A binder for this site on the DUF177 domain-containing protein from unclassified Elusimicrobiota had to cover nonpolar side chains scattered over strands, helices and loops, while accommodating the charged residues and exposed backbone between them. The starting design was a helical minibinder of 67 residues. All structures and outcomes described here were computed, and no affinity was measured.

Target sequence: MKVSLEELKNRQLIESSYEDSSLAENLNFKLKKPINIRFSLALSSDLISFNLAAEGTAVFECDRCLEDFDYKLGIDESSTIPLSDFGESIDITEELRQNVSLDLPVKKICRENCLGLCPVCGKNKNSENCGCKNTAPSEEGRINSKFEKLKNIKF

Starting binder sequence: SPFLRHRFKSLPEDEQLKIANKVVEFIKRYLENGEGSEAQFNEYIELIKMFKEVNPELIEKVIKQLQ

Predicted complex (target, then binder):
């Protein structure tokens, strides 16, 4: 959804809602259905009062047992932004994208007491009992190669 | 994105720190455990850079966790 700055200057207030599926693709997660987005843009002088809300249900893969589970997404934020910070238009979905990225959980665990996978056979211990007693190998060697990605990043 | 930049700028420093630490944790989990995607990693790198433009002294301390 793009809102023209010319239209906003003429109307002074634009409020709308829409559904979006592209947000989930850009954030590399799955939605059960398109996310419901609501916004308001109120122009006073050279300042925009920008209210942004979204509701949806993400489908995450559990970090411990790899089963899919539902996670409720909810954003309800506001900001006061100089009109000059925008170009010819305001891309509502793009402005929302970074906010949704911050609201994602760091740890994706399907339930509080998730038992995870058996380190020997890989079965989901929440639904199956196996007799395995060994532990999984260490992953230490891969850590060093991934930190090389930071070597040339200038913060 | 102007929305998040101004939202972050308007937060008290303790809230800014909380958000910045969360972004660093996402970056660390990608690097250490391979969690997430390269696209998400690049997004979080750009977010921490934008946060540093808003509050350099605070964010410099947070970025040290990656070094």
């Amino acid at each position: 959804m793009k809102v023209s700055l010319e239209e906003l200057k003429n109307r002074q207030l634009i409020e709308s809602s829409y559904e979006d599926s592209s947000l989930a693709e850009n954030l590399n997660f799955k939605l059960k259905k398109p996310i419901n987005i609501r916004f308001s843009l109120a122009l006073s002088s050279d300042l925009i009062s920008f209210n942004l809300a979204a509701e949806g249900t993400a489908v995450f893969e559990c970090d411990r047992c790899l089963e899919d589970f539902d996670y409720k997404l909810g954003i309800d934020e506001s900001s006061t932004i100089p009109l000059s910070d925008f170009g010819e238009s305001i891309d509502i979905t793009e402005e929302l994208r970074q906010n949704v990225s911050l609201d994602l959980p760091v740890k994706k665990i399907c339930r509080e007491n998730c038992l995870g996978l058996c380190p020997v056979c890989g079965k989901n211990k929440n639904s199956e009992n196996c007799g395995c007693k060994n532990t999984a190998p260490s992953e230490e060697g891969r850590i060093n190669s991934k930190f090389e990605k930071l070597k040339n990043i200038k913060f | 994105s102007p929305f998040l930049r101004h939202r972050f700028k308007s937060l008290p420093e303790d809230e800014q720190l909380k958000i910045a630490n969360k972004v660093v944790e996402f970056i660390k989990r990608y690097l250490e455990n391979g969690e997430g995607s390269e696209a998400q990693f690049n997004e979080y790198i750009e977010l921490i850079k934008m946060f540093k433009e808003v509050n350099p002294e605070l964010i410099e301390k947070v970025i040290k966790q990656l070094q």

Substitutions were always in the binder. Each trial was built on, and compared with, the best design so far, termed the reference.

Trial 1 introduced lysine in place of Pro2, isoleucine in place of Met50 and leucine in place of Ile63, which made the predicted interaction stronger than in the starting design. In the binder's first helix, Lys2 retained proline's packing against target Asp85 and Phe86 and added a hydrogen bond to the Asp85 backbone, something proline cannot donate. Binder Ile50 only grazed target Gln98, and Leu63 lay against target Phe155 as isoleucine had. The gain could not be assigned to one substitution, and all three were carried forward.

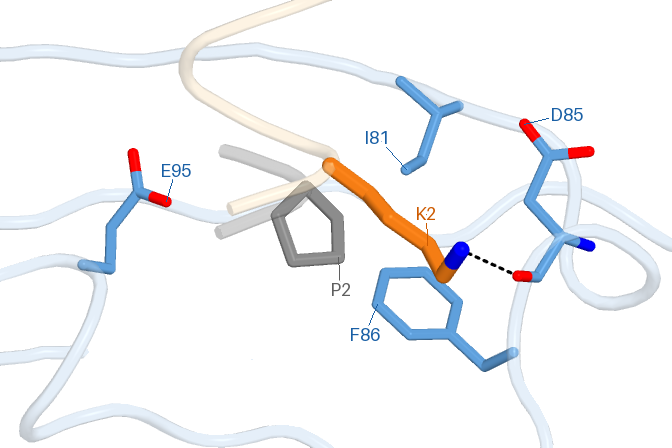
Lysine in place of binder Pro2 near target Ile81, Asp85, Phe86 and Glu95, with the old side chain gray, the new one orange and target residues blue. The close-ups each come from a single predicted structure, whose polar contacts are dashed; the text follows the consensus of the predictions, so the two can differ.

In trial 2, arginine in place of Lys22 weakened predicted binding. From the second helix, lysine had hydrogen-bonded to the backbone of target Leu102 and Leu104 and rested against Val106. Arginine kept only the bond to Leu104. Since the charge was conserved, the compact ammonium group probably fitted these backbone carbonyls better than a broad, flat guanidinium.

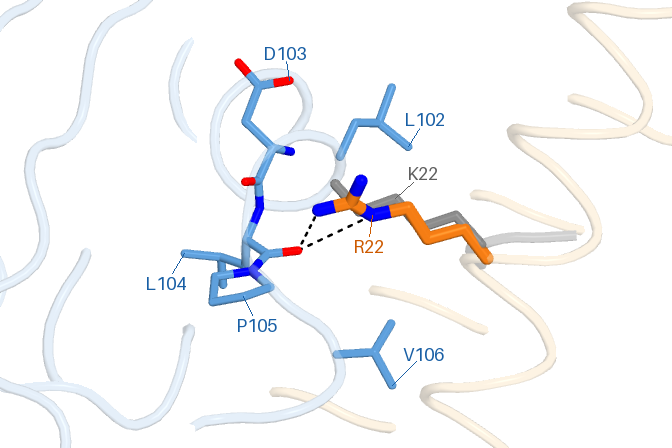
Arginine in place of binder Lys22, beside target residues Leu102 through Val106.

Trial 3 combined glycine in place of Ile50, tryptophan in place of Phe51 and glutamine in place of Leu63, rendering the binder far less potent in the prediction. The contacts explained little: Trp51 still met target Leu102, and Gln63 still met target Phe155 while gaining a hydrogen bond to the Ile153 backbone. Glycine may have destabilized the third helix, or the bulkier ring and polar amide may have disturbed the binder's own packing.

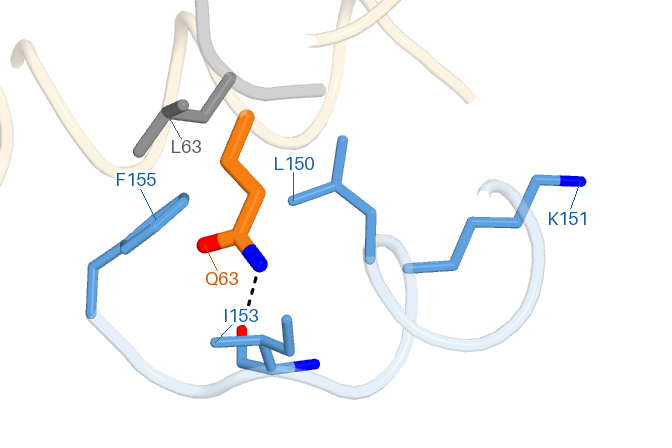
Glutamine in place of binder Leu63, with target Leu150, Lys151, Ile153 and Phe155.

In trial 4, a variant with histidine in place of Phe26, tyrosine in place of Gln40 and alanine in place of Glu43 was predicted to bind about as well as the reference. His26 gave up contact with target Pro105 but hydrogen-bonded to the Leu104 backbone. Tyr40 lay against target Leu27 and Asn28, whereas Ala43 lost the salt bridge to target Arg97. Gains and losses may have cancelled, and the reference was retained.

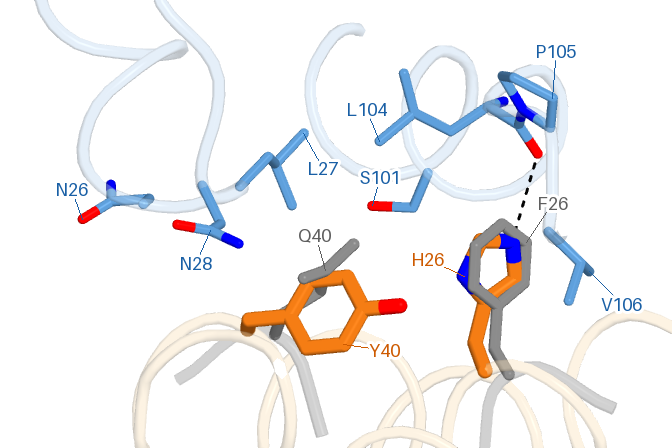
Histidine in place of binder Phe26 and tyrosine in place of Gln40, among target Asn26, Leu27, Asn28, Ser101 and Leu104 through Val106.

Trial 5 tested histidine in place of Ser1, lysine in place of Arg7 and phenylalanine in place of Arg29, and gave a much worse predicted binder. Serine had hydrogen-bonded to target Glu95 and Gln98, but histidine reached only Gln98. Lys7 preserved the salt bridge to target Glu77 while losing arginine's packing there and its hydrogen bond to Asn99. Phe29 removed a like-charge approach to target Lys107, so the thinner polar network at the binder's amino terminus seemed the likelier cause.

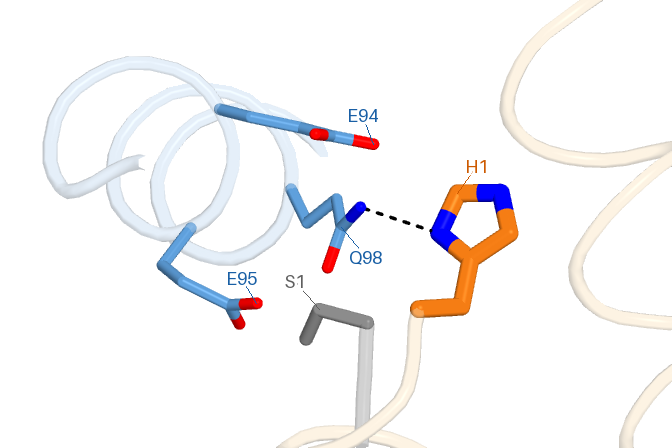
Histidine in place of binder Ser1, next to target Glu94, Glu95 and Gln98.

In trial 6, isoleucine in place of Val23, glutamine in place of Glu32 and aspartate in place of Glu43 made the modelled interaction weaker than the reference's. Ile23 lost valine's marginal contact with target Leu102, and Gln32 left target Phe147. Asp43 kept the salt bridge to target Arg97 and added a hydrogen bond to Ser101. The contacts offered no clear cause, although aspartate's lower helix propensity might have contributed.

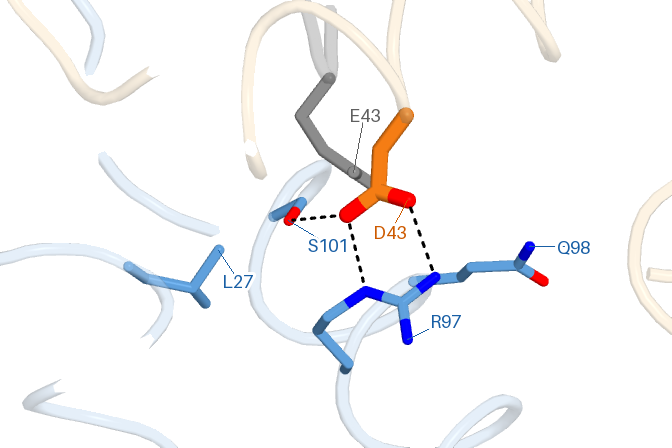
Aspartate in place of binder Glu43, with target Leu27, Arg97, Gln98 and Ser101.

In trial 7, arginine in place of Lys49 left predicted binding essentially unchanged, and was not retained. Lysine had only brushed target Ile153 and Lys154, whereas arginine hydrogen-bonded to the Lys154 backbone and rested on Phe155. Such contacts with a chain end, which is often mobile and solvated, may have been worth little.

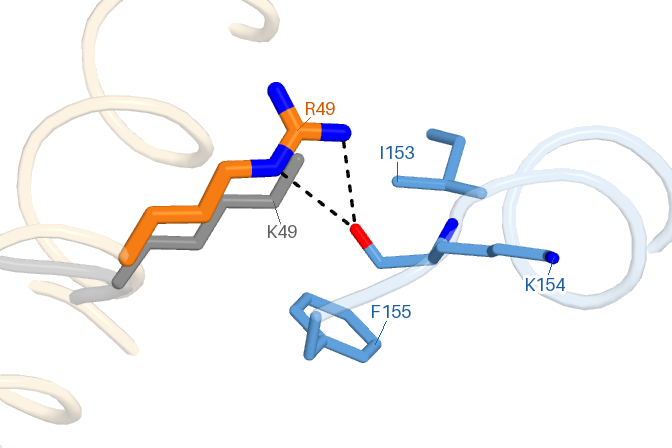
Arginine in place of binder Lys49, alongside target Ile153, Lys154 and Phe155.

Trial 8 combined arginine in place of Lys2, methionine in place of Phe3 and phenylalanine in place of Tyr30, and rendered the binder less potent in the model. Phe3 had occupied a hydrophobic pocket lined by target Leu41, Ile48, Phe50, Ile81, Phe86 and Ile90. Of these, methionine touched only Phe50, lying instead toward Leu52 and Glu77. Phe30 lacked the hydroxyl that had bonded to target Lys149. Arg2 gained a salt bridge to target Glu95, so poorer filling of the pocket was a plausible, though not isolated, cause.

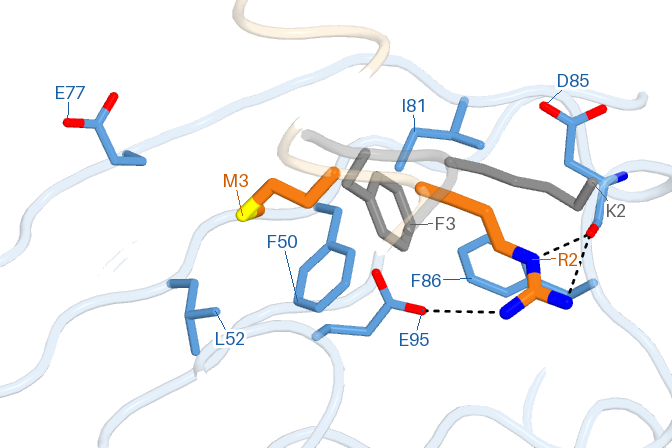
Methionine in place of binder Phe3 and arginine in place of Lys2, with target Phe50, Leu52, Glu77, Ile81, Asp85, Phe86 and Glu95.

In trial 9, the variant with tyrosine in place of His6 was computed to be about as good a binder as the reference, which stood. Tyrosine kept histidine's contact with target Ile81, extended it to Pro82 and hydrogen-bonded to Asp85. Binder Lys2 meanwhile lost its bond to the Asp85 backbone, so the new interactions may simply have replaced an old one.

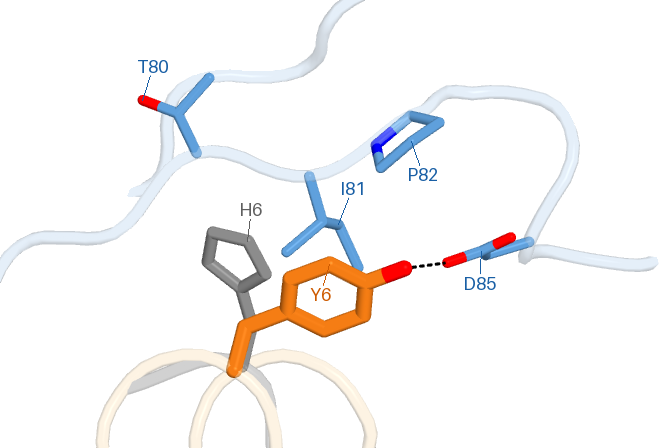
Tyrosine in place of binder His6, near target Thr80, Ile81, Pro82 and Asp85.

Trial 10 introduced alanine in place of Leu4, methionine in place of Glu38 and alanine in place of Lys52, and the result was a far worse predicted binder. Ala4 was too short to cover target Gln98 and Leu102 as leucine had. Met38 lost the salt bridge to target Lys149, and Ala52 lost both the packing and the hydrogen bond with target Phe155. Each substitution removed an interaction, and their shares could not be separated.

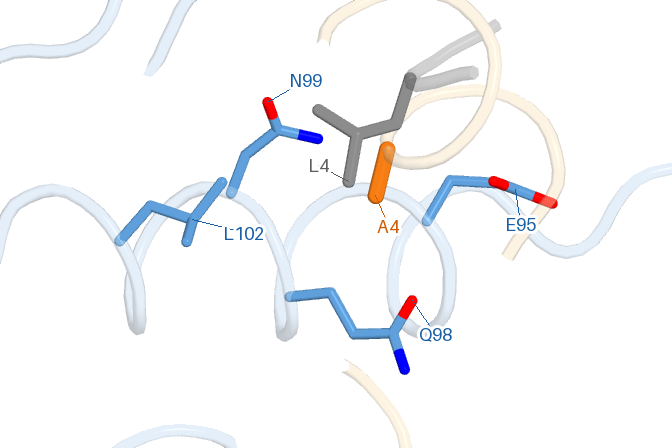
Alanine in place of binder Leu4, facing target Glu95, Gln98, Asn99 and Leu102.

In trial 11, glutamine in place of Phe51 made the predicted interaction neither stronger nor weaker, and the reference stayed. Glutamine lost the ring's contact with target Leu102, but binder Phe8 now packed against that leucine. Other nonpolar side chains could apparently cover this patch.

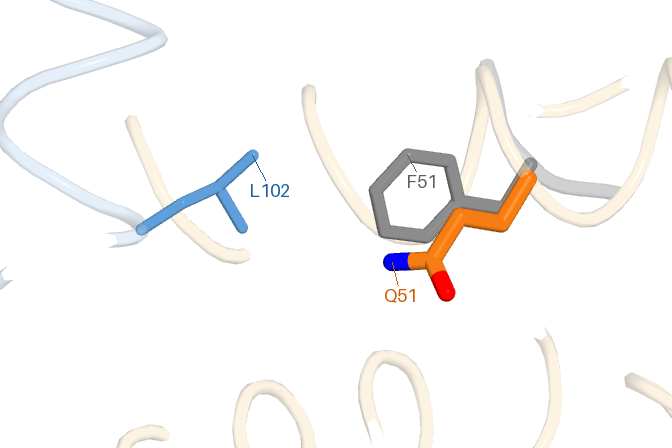
Glutamine in place of binder Phe51, shown with target Leu102.

In trial 12, histidine in place of Phe26, now on its own, strengthened predicted binding and was carried forward. Phenylalanine had lain across target Leu104, Pro105 and Val106. Histidine kept the Leu104 and Val106 contacts and hydrogen-bonded to the Leu104 backbone. A ring able both to pack and to bond evidently suited this loop, whose side chains were nonpolar but whose backbone was accessible. In trial 4, the accompanying substitutions at positions 40 and 43 had presumably offset this benefit.

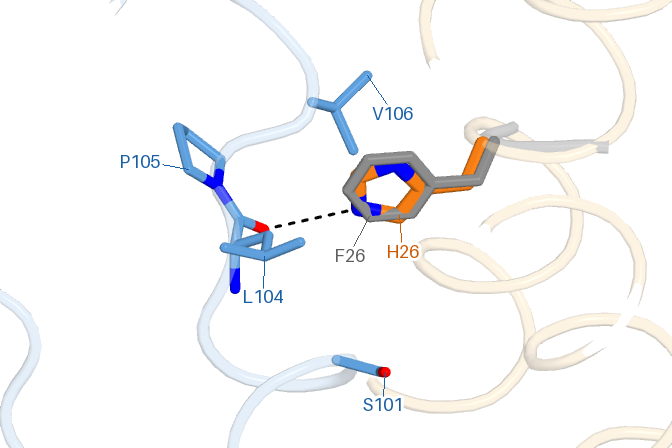
Histidine in place of binder Phe26, against target Ser101, Leu104, Pro105 and Val106.

Trial 13 combined lysine in place of Arg7, methionine in place of Val23 and tryptophan in place of Glu43, and was predicted to render the binder much less potent. Lys7 kept its polar links to target Glu77 and Asn99 but again lost the packing on Glu77. Met23 packed against target Leu102, while Trp43 exchanged the salt bridge to target Arg97 for contacts with Gln98 and Ser101. Both trials containing Lys7 had fared much worse, which implicated it without isolating it.

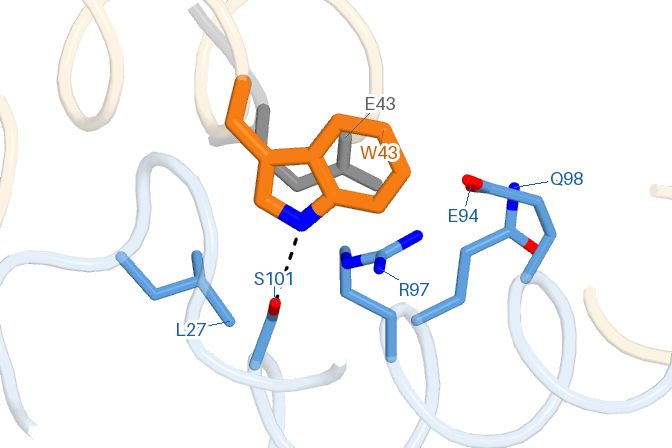
Tryptophan in place of binder Glu43, among target Leu27, Glu94, Arg97, Gln98 and Ser101.

In trial 14, the variant with aspartate in place of Glu25, glutamate in place of Arg29 and tyrosine in place of Phe41 was expected to bind about as well as the reference, and was not adopted. Asp25 still touched target Val106. Reversing the charge at position 29 traded a salt bridge with target Asp63 for one with Lys107, suggesting that either sign could find a partner. Tyr41 lost contact with target Lys149 and Ile153 at no evident net cost.

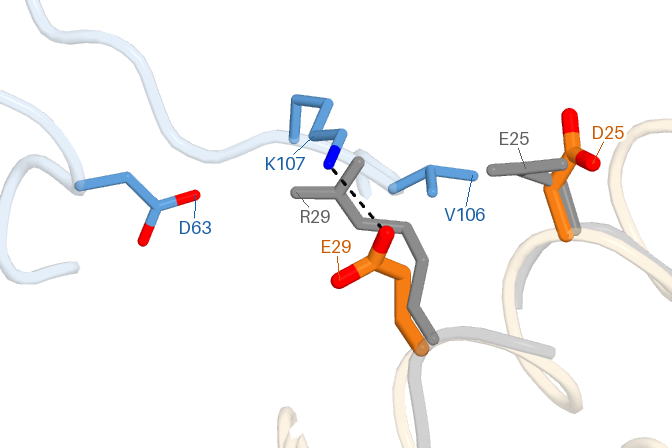
Glutamate in place of binder Arg29 and aspartate in place of Glu25, with target Asp63, Val106 and Lys107.

Trial 15 tested lysine in place of Glu32 and gave no appreciable change in predicted binding, so glutamate remained. Glutamate had packed against target Phe147 without forming a salt bridge, and lysine merely skimmed Ser145 and Phe147. Charge seemed unimportant at this end of the binder's second helix.

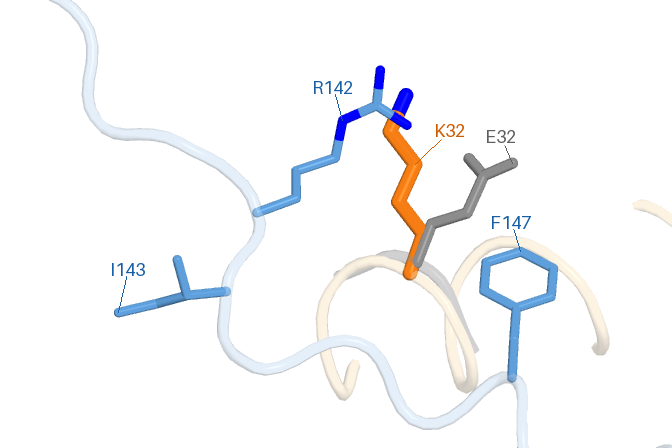
Lysine in place of binder Glu32, near target Arg142, Ile143 and Phe147.

In trial 16, tyrosine in place of Phe3, glutamine in place of Glu43 and isoleucine in place of Lys52 made the computed interaction far weaker than the reference's. Tyr3 hydrogen-bonded to the backbone of target Glu77 and Ser78 and lost contact with Leu41, Ile48 and Phe86, as though its hydroxyl had drawn the ring away from that side of the pocket. Gln43 lost the salt bridge to target Arg97. Ile52 still touched target Phe155 but could not hydrogen-bond to it. Any of these might have contributed.

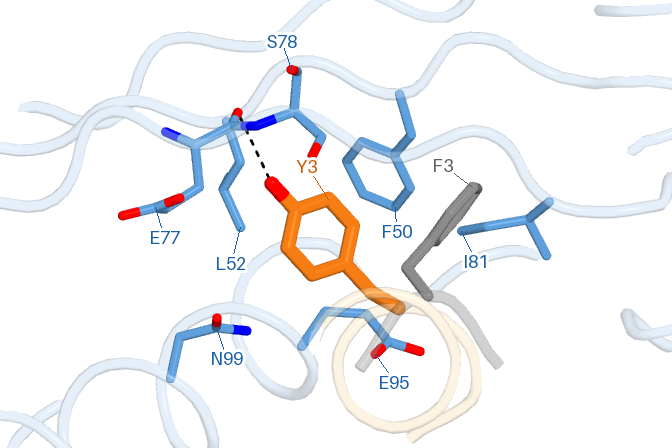
Tyrosine in place of binder Phe3, with target Phe50, Leu52, Glu77, Ser78, Ile81, Glu95 and Asn99.

In trial 17, arginine in place of Lys2 left predicted binding about the same, and lysine was kept. Arginine retained contact with target Phe86 and traded packing on Ile81 for packing and a hydrogen bond at Asp85. Either long cation appeared adequate, which pointed to the substitutions at positions 3 and 30 as the likelier liabilities in trial 8.

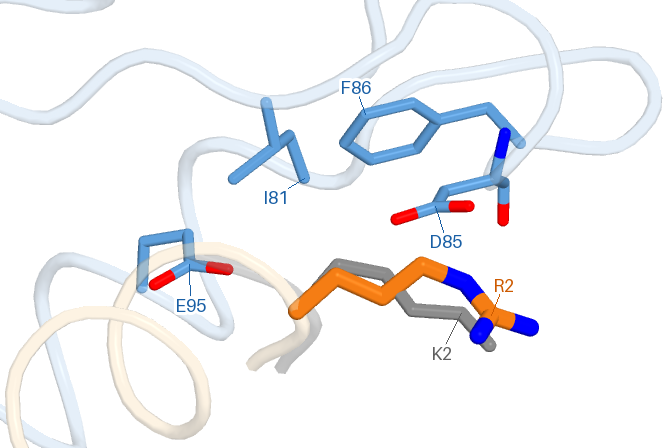
Arginine in place of binder Lys2, beside target Ile81, Asp85, Phe86 and Glu95.

The best design was that of trial 12, carrying Lys2, His26, Ile50 and Leu63. Its interface was modelled with confidence, and it was predicted to bind far better than the starting design.

Final binder sequence: SKFLRHRFKSLPEDEQLKIANKVVEHIKRYLENGEGSEAQFNEYIELIKIFKEVNPELIEKVLKQLQ

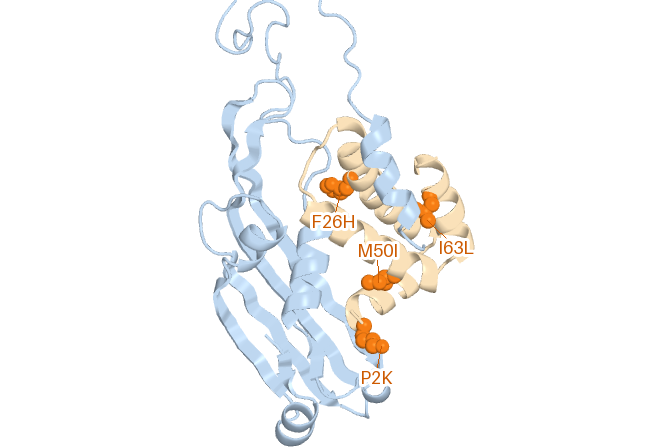
The whole final complex, with the target pale blue, the binder pale orange and side chains that differ from the start as orange spheres.

Overall, the predictions favored a binder that paired well-fitted nonpolar groups with hydrogen bonds to the target's backbone. The clearest preferences, each tested alone, were for lysine over arginine at binder position 22 and histidine over phenylalanine at position 26, both bonding to the target backbone around Leu104. Combined substitutions suggested keeping Phe3 in the hydrophobic pocket around target Phe50 and Ile81, Leu4 over target Leu102, and Ser1 and Arg7 against the neighboring polar residues. They also supported Glu43 opposite target Arg97, and Lys52 and Leu63 at target Phe155.

The predictions tolerated lysine or arginine at binder positions 2 and 49, either charge at 29 and 32, tyrosine at 6 and glutamine at 51, and extra contacts at 6 and 49 earned nothing. The changes to avoid, though seen only in combinations, were a flexible or hydroxyl-bearing side chain at position 3, truncation at 4, lysine at 7, glycine within the third helix and loss of the hydrogen-bond donor at 52.